User: How does this 70-residue minibinder sit on its target, a soluble ligand binding domain-containing protein from Rhodobacterales?

Target: MKTATFRAAATVVAFAALAGCASLPRSGPTIEEITAQPADGSPAIAIIPIDAQVARDTQYDEPLFFSPAFQVAGLTNIEVIQPLDVLDITVWENGQFPLFGGGEGSATTLGDMRVGLDGRFFMPQVGMVRASGRSIEQIRRDLTSRLAEMTPEPQVEVRLTSSGSNTVRVIGAEGPIGDVPIEAATRTLAGLMANVAASGVDTDVAQVSIRRGDMVSRVWLEDVLMDPDADIALRGGDIISIERDPRSFIALGELGSQTSVEFPGRDISLMEAIATMGGLNPNTADPRGVFVLREEEAEVYSRFATPPDSSGTVRVAYVLDLTAPAAFFTASSFSVRDDDIVYVSEAPYVQFLKIVGAISPPIQAVTSTASVLDGS

Starting design: SSLEHFSGIASFKLNDEYLSQVYEMARESGPEALEILDKFLKILRAATAKNVTPEDLKEFDERVEKARNS

This is the structural model for those sequences.
Amino acid sequence: MKTATFRAAATVVAFAALAGCASLPRSGPTIEEITAQPADGSPAIAIIPIDAQVARDTQYDEPLFFSPAFQVAGLTNIEVIQPLDVLDITVWENGQFPLFGGGEGSATTLGDMRVGLDGRFFMPQVGMVRASGRSIEQIRRDLTSRLAEMTPEPQVEVRLTSSGSNTVRVIGAEGPIGDVPIEAATRTLAGLMANVAASGVDTDVAQVSIRRGDMVSRVWLEDVLMDPDADIALRGGDIISIERDPRSFIALGELGSQTSVEFPGRDISLMEAIATMGGLNPNTADPRGVFVLREEEAEVYSRFATPPDSSGTVRVAYVLDLTAPAAFFTASSFSVRDDDIVYVSEAPYVQFLKIVGAISPPIQAVTSTASVLDGS
Amino acid sequence: SSLEHFSGIASFKLNDEYLSQVYEMARESGPEALEILDKFLKILRAATAKNVTPEDLKEFDERVEKARNS
């Protein structure tokens, strides 16, 4: 009777423990689960060990740079008048009967004269004057010549006070900054960006996009500021957008933190990514099961393996075993890309300890539970 | 706390033996390899600094310096 009662109690406890194990979620797949072929006919994940050749062959080398059309555009001639420009005209007269009502030798400021869409502006006493396509000096000489027929020895000053056509629109990371006139200091992209950079834009992770009609290009802000070949001429109507680098990767599994991580610079190695996430979890992580999950271009994949399809993308799990010190330096040459998942698998026995800890702490006397971890 | 310290510092299995082996390999490979390792440890230190005590960070720094100079 005692023996039968004891067996029944032990059986009930064993069933309760097993039921508890099946009900608890795992933190993620094990190495064996990741490397297994799917039974349901879904596309297999290609498993590629990370070595020096894979690190070299998977380098992403699509640099951000301006298309040739932007580079060949010359500087805007800011001395040529355009429609919608505003001119300020001042006239000095040297006669007893001045045309504009000023005293002898006095200056008369006629106020702001807007150049119409037809390229002309109205000048009192002179009439319509063609301005578009002419320099300020040409307009000054024309006005002086015409006024000399009406008043002795006129002197004319012409000044451009605002340009309606030679402006660029600047959009920052936090919204519109505004319309900026193209002037001597802002005729080039670097000149424009120097003022914006002084406003606290982080150059390390900033990208600059320019749209000119149907053309769009994007370049790192640092290159605009430092590389003369990236310092392109601005045109009226250009739209300049300043954005933080939108790239990120996802960190999952037995790491110090588990989150979406923005790129801290242009490049990040797998080891730098692991360091950024606080390293491997020392109690739960399997250092043999460090994975980078990626949708790889079939062309890139073909450099080191045969793709299942000749075009499109291949789902790849790049695998790193960090137990050997040499692997540290191999991983330091392997680049993480936008949308990668850096996944660290847990050690197989950790799943069992989590379940046992949740149900019945301390279960130190049940040392034969090692047979349950085998799972086979 | 001490558990977070061990997680942060030991999370890549940076025990004294492993760290020493990685530094020895870096010294044999040249100054670029040392820079890579130093950069990794700086990033790791910064990522864990908010979760550990100043004494934990001092211990981290001492272990790194010892391995770097051995």

Model: Every structure and binding effect described here is computed, not measured. Residues numbered up to 70 are the binder's, and all higher numbers are the target's.

The binder's second helix lays Y18, Q21, V22, M25 and A26 over a hydrophobic patch formed by P325, A326, F328 and F329. Its third helix runs from that patch along the target helix bearing M271, E272, A275 and T276. From the first helix, F12 reaches L280 and L322, while K13 meets P287.

User: What does F12I+A47I do?

Model: It is predicted to weaken binding greatly. F12 loses the ring that lies against L280 and L322, and A47 gains bulk beside T276. The candidate has no reliable pose, so its new contacts are unknown and either substitution could be responsible.

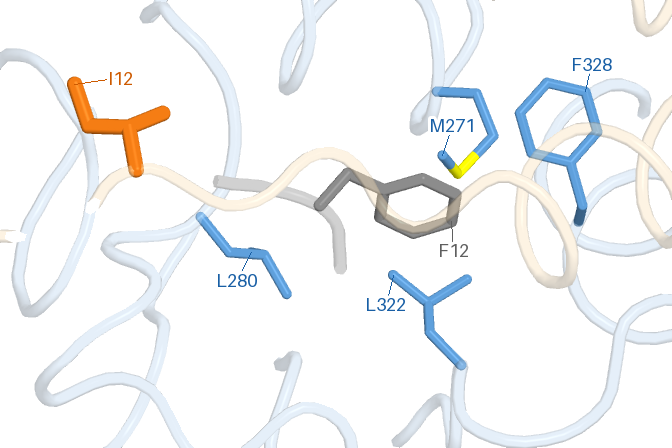
F12I overlaid on the starting pose, with the old side chain gray, the new one orange, and target residues M271, L280, L322 and F328 blue. These views use one predicted model apiece and draw its polar contacts as dashes; the description keeps to bonds found in a majority of the models.

User: And M25Q+I43K?

Model: This ranks far worse than the start. M25 covers P325, A326 and F329, and I43 rests on E272, A275 and T276. Polar replacements may suit that packing poorly, though no dependable pose shows where they go.

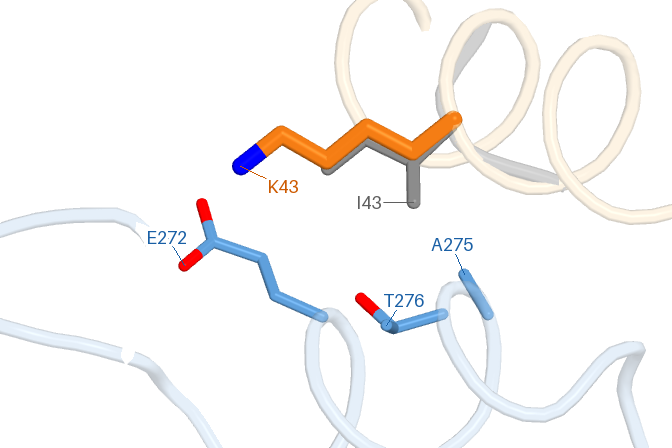
I43K on the starting pose, beside target E272, A275 and T276.

User: What about A26D+I43R?

Model: The pair is predicted to impair binding severely. A26 touches F329, where burying a carboxylate would probably be costly. Arginine could in principle pair with E272, but the binder's placement is too uncertain to tell.

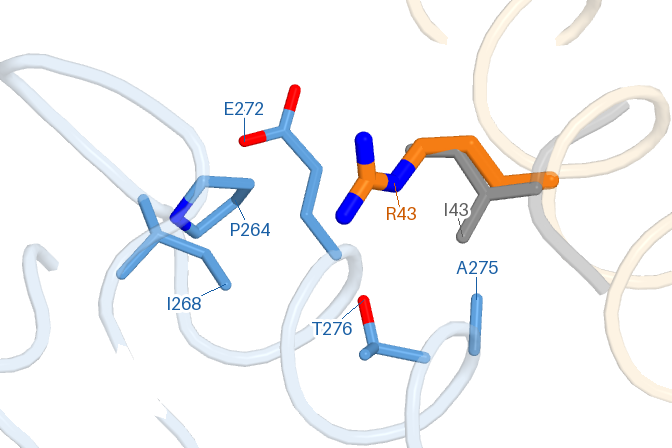
I43R on the starting pose, with target I268, E272, A275 and T276.

User: How does V22F+I43S+A47L fare?

Model: It is predicted to bind much worse. V22 fits among P325, F328 and F329, which a phenyl ring might crowd. Serine also shrinks position 43 while leucine enlarges 47, both near T276. Without a trustworthy pose, these explanations remain guesses.

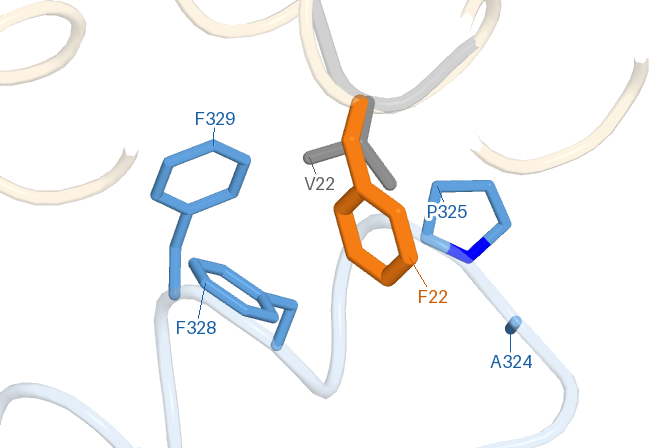
V22F on the starting pose, among target P325, F328 and F329.

User: What happens with F6L+S7A+Y18R?

Model: The combination is predicted to be very harmful. In the start, F6 has no stable contact, S7 touches P282, and Y18 lies on P325 while hydrogen bonding to the L322 backbone. Arginine may not reproduce that double role, although the new arrangement is unresolved.

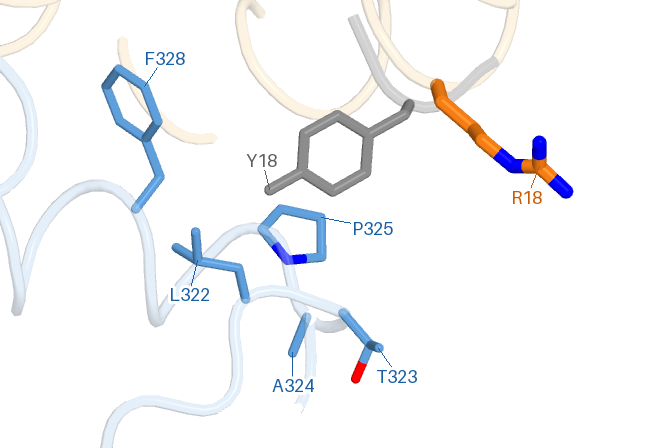
Y18R on the starting pose, near target L322, T323 and P325.

User: And G8I+S11F+L44I?

Model: It ranks far worse. Originally G8 makes no lasting contact, S11 grazes G278, G279, L280 and P282, and L44 meets A275 and G278. Extra bulk might obstruct this close approach to the target backbone, but there is no credible pose to check.

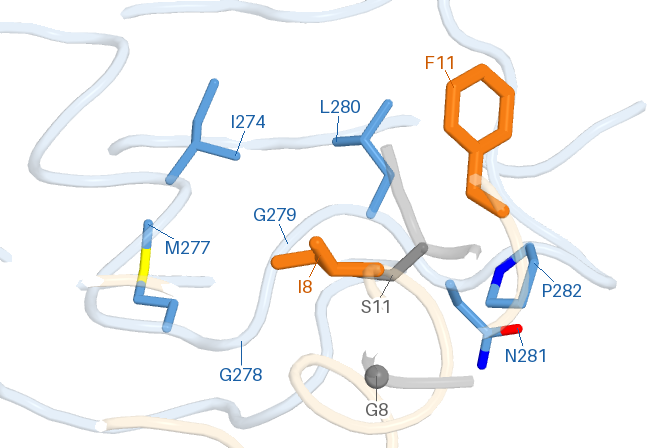
S11F and G8I on the starting pose, with target M277, G278, L280 and P282.

User: What of F6S+S11I+Q21Y?

Model: Binding is predicted to weaken sharply. Of the original residues, only Q21 has a firm contact, with P325, and the candidate cannot be placed reliably. Enlarging S11 is again a suspect, but the contacts explain little.

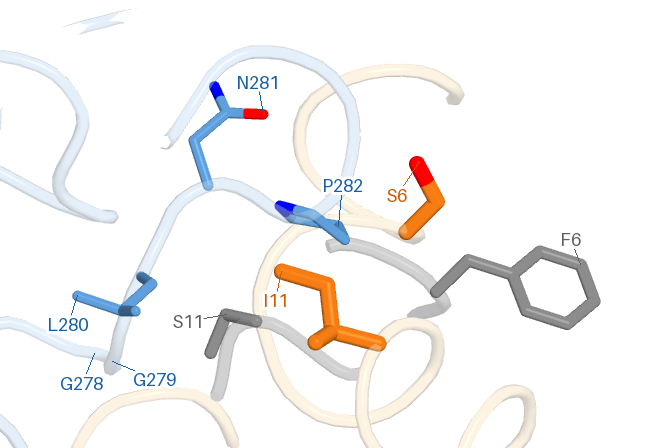
S11I and F6S on the starting pose, alongside target G278 through P282.

User: How does K13I+Y18T+I43N compare?

Model: It ranks much worse than the start. K13's contact with P287 is at stake, threonine is probably too short for Y18's hydrogen bond, and asparagine makes position 43 polar. No clear pose emerges, and the effects cannot be separated.

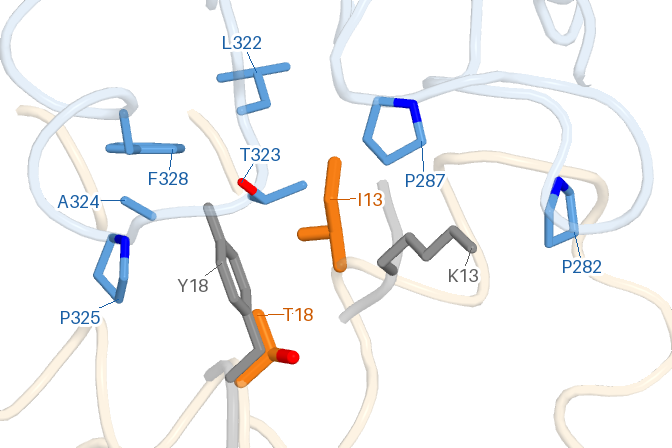
Y18T and K13I on the starting pose, with target P287, L322 and P325.

User: What does M25A+K42E+A47N do?

Model: It is predicted to impair binding heavily. Alanine lacks M25's reach across the hydrophobic patch, and asparagine needs more room beside T276. K42 has no regular target partner, though reversing its charge could matter indirectly. The resulting contacts are uncertain.

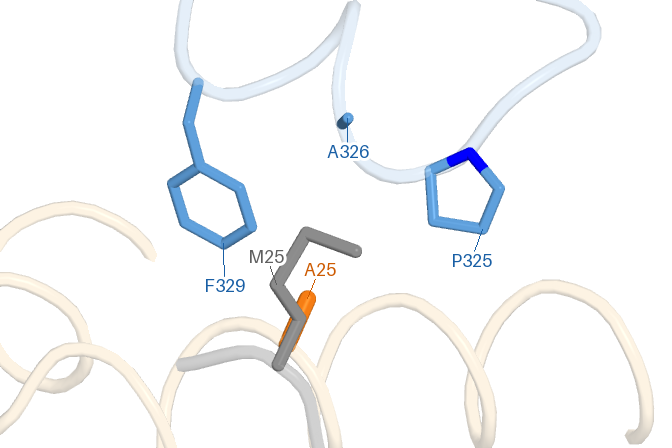
M25A on the starting pose, facing target P325, A326 and F329.

User: And K39R+F40L+I43F?

Model: This candidate is predicted to bind far worse. K39 forms a salt bridge with E272, F40 sits against M271, A275 and F328, and I43 lies alongside. Charge and hydrophobicity are preserved, which suggests a problem of shape, though no settled pose confirms it.

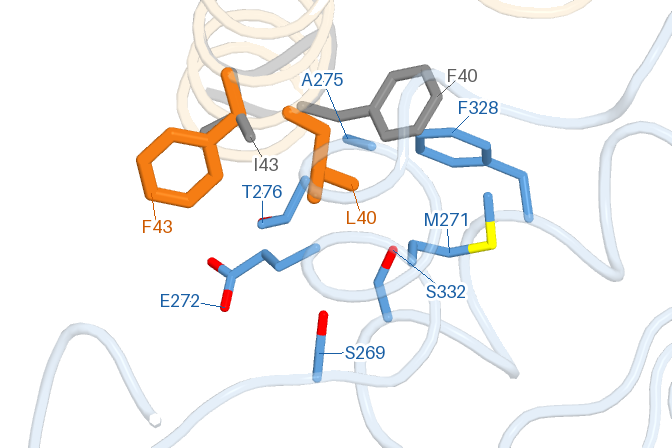
I43F and F40L on the starting pose, with target M271, E272, A275 and F328.

User: What about F12W+K13E?

Model: Together they are predicted to be highly harmful. Tryptophan may be too large for F12's place by L280 and L322, and glutamate reverses the charge next to P287. Where either ends up is unclear.

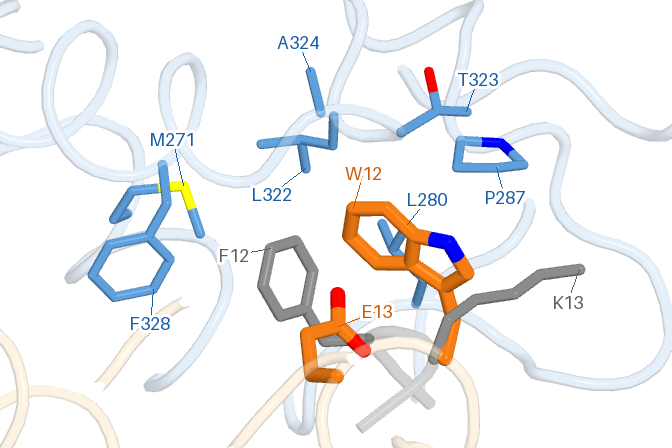
F12W and K13E on the starting pose, near target L280, P287 and L322.

User: And F12Q+I36V?

Model: It ranks far worse, leaving the start as the best design so far. Glutamine puts a polar group where F12 meets leucines, and valine shortens I36, which only brushes F328 and S332. Lost hydrophobic contact is plausible, but the pose is undetermined.

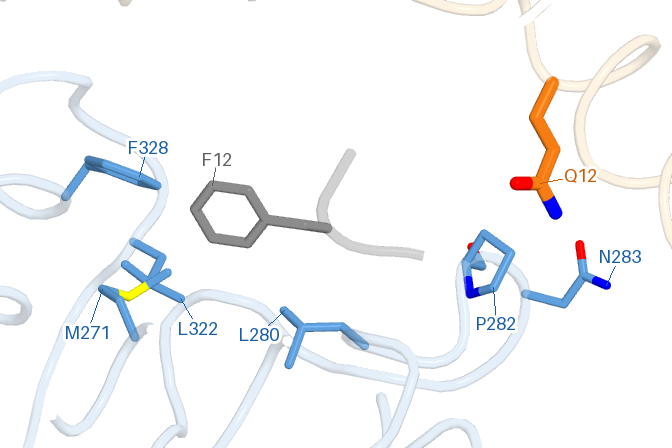
F12Q on the starting pose, with target M271, L280, L322 and F328.

User: How does K13I+S29M fare?

Model: It is predicted to strengthen binding greatly and becomes the best design so far. Whereas K13 touches P287, I13 reaches F328. S29 has no steady partner, but M29 lies against F329. Both plausibly help bury the target's aromatic rings, though neither is tested alone.

The binder also shifts. S7 gains a hydrogen bond to the G278 backbone, I9 settles against M277 and G278, and I43 leaves T276. K13I also appears in the poorly ranked K13I+Y18T+I43N, so the accompanying substitutions evidently matter.

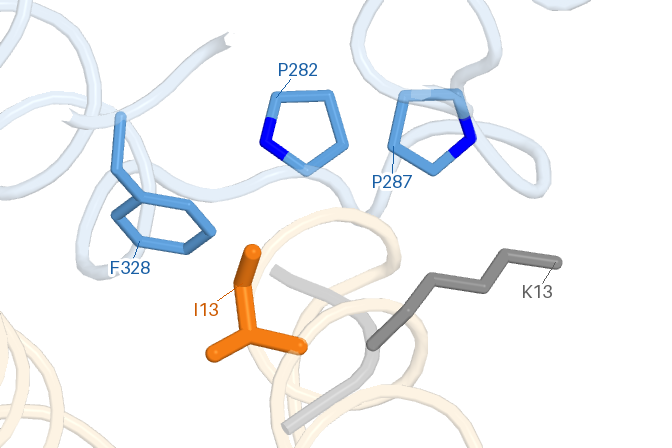
K13I with target P282, P287 and F328.

User: With K13I+S29M carried forward, what does F12L+A67L do?

Model: It is predicted to bind much worse than that design. In the shifted pose, F12 contacts P287, L322 and T323, while A67, in the fourth helix, has no consistent target contact. Leucine might fit poorly at 12 or disturb the binder's fold at 67. No reliable pose distinguishes these possibilities, and neither substitution is kept.

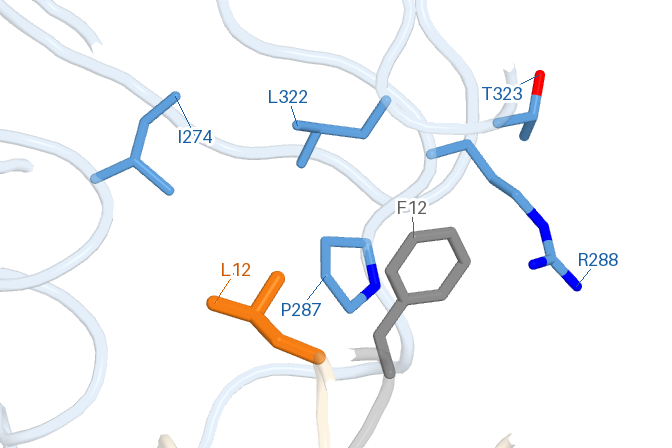
F12L overlaid on the K13I+S29M pose, near target P287, L322 and T323.

User: What about F12V+L37V+F40V on the same background?

Model: This is predicted to improve binding, and all three are kept. V12 retains P287 but gives up L322 and T323. V37 keeps L37's contact with F328 and adds F329. V40 holds M271 and F328 without F40's reach to I274 and A275. Elsewhere, I13 gains M271, while I36 loses M271 and A33 loses F329.

The smaller side chains may let the helices seat better together, but no single substitution can take the credit. In this setting, neither 12 nor 40 needs an aromatic ring.

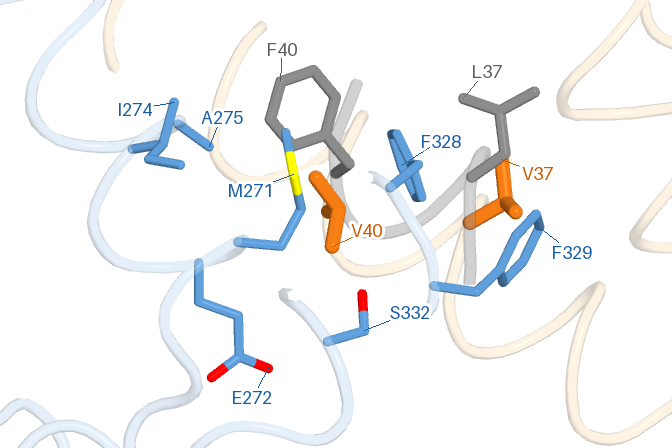
F40V and L37V with target M271, A275, F328 and F329.

User: Which design is best overall?

Model: The start with F12V+K13I+S29M+L37V+F40V ranks highest. It is predicted to bind far better than the starting design, and its interface is modelled with confidence.

Final design: SSLEHFSGIASVILNDEYLSQVYEMAREMGPEALEIVDKVLKILRAATAKNVTPEDLKEFDERVEKARNS

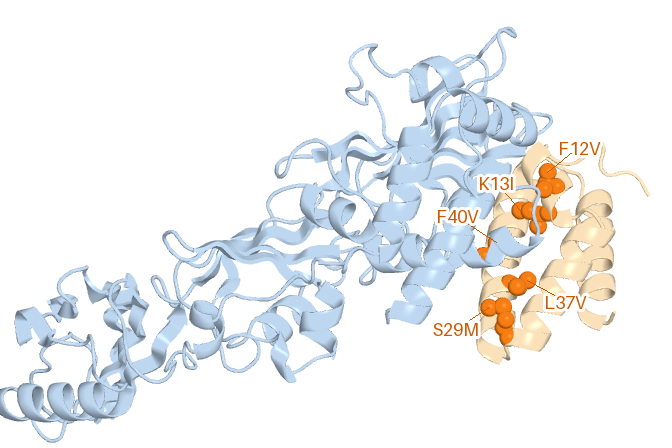
The whole final complex, with the target pale blue, the binder pale orange and the side chains that differ from the start as orange spheres.

User: What does this target want from a binder?

Model: The predictions favor broad nonpolar coverage of P325, F328 and F329, supplied by V22, M25, M29, V37 and a small A26. They also favor aliphatic side chains nearby: I13 and V40 on M271, I9 and V12 on P287, and I43 and L44 on A275. Polar anchors complete the modelled interface. K39 pairs with E272, the G8 backbone hydrogen bonds to N283, and S7, Y18 and N51 bond to the target backbone at G278, L322 and G279, respectively.

Candidates rank poorly when they carry polar or aromatic replacements for I43, larger residues at 11, 22 or 47, a charge at 26, or replacements for Y18 or M25. Those changes always come with others, so they are cautions rather than rules. Positions 12 and 40 appear to depend on shape and context, since the predictions favor valine at both in combination with V37, I13 and M29, while candidates with leucine at either rank far worse.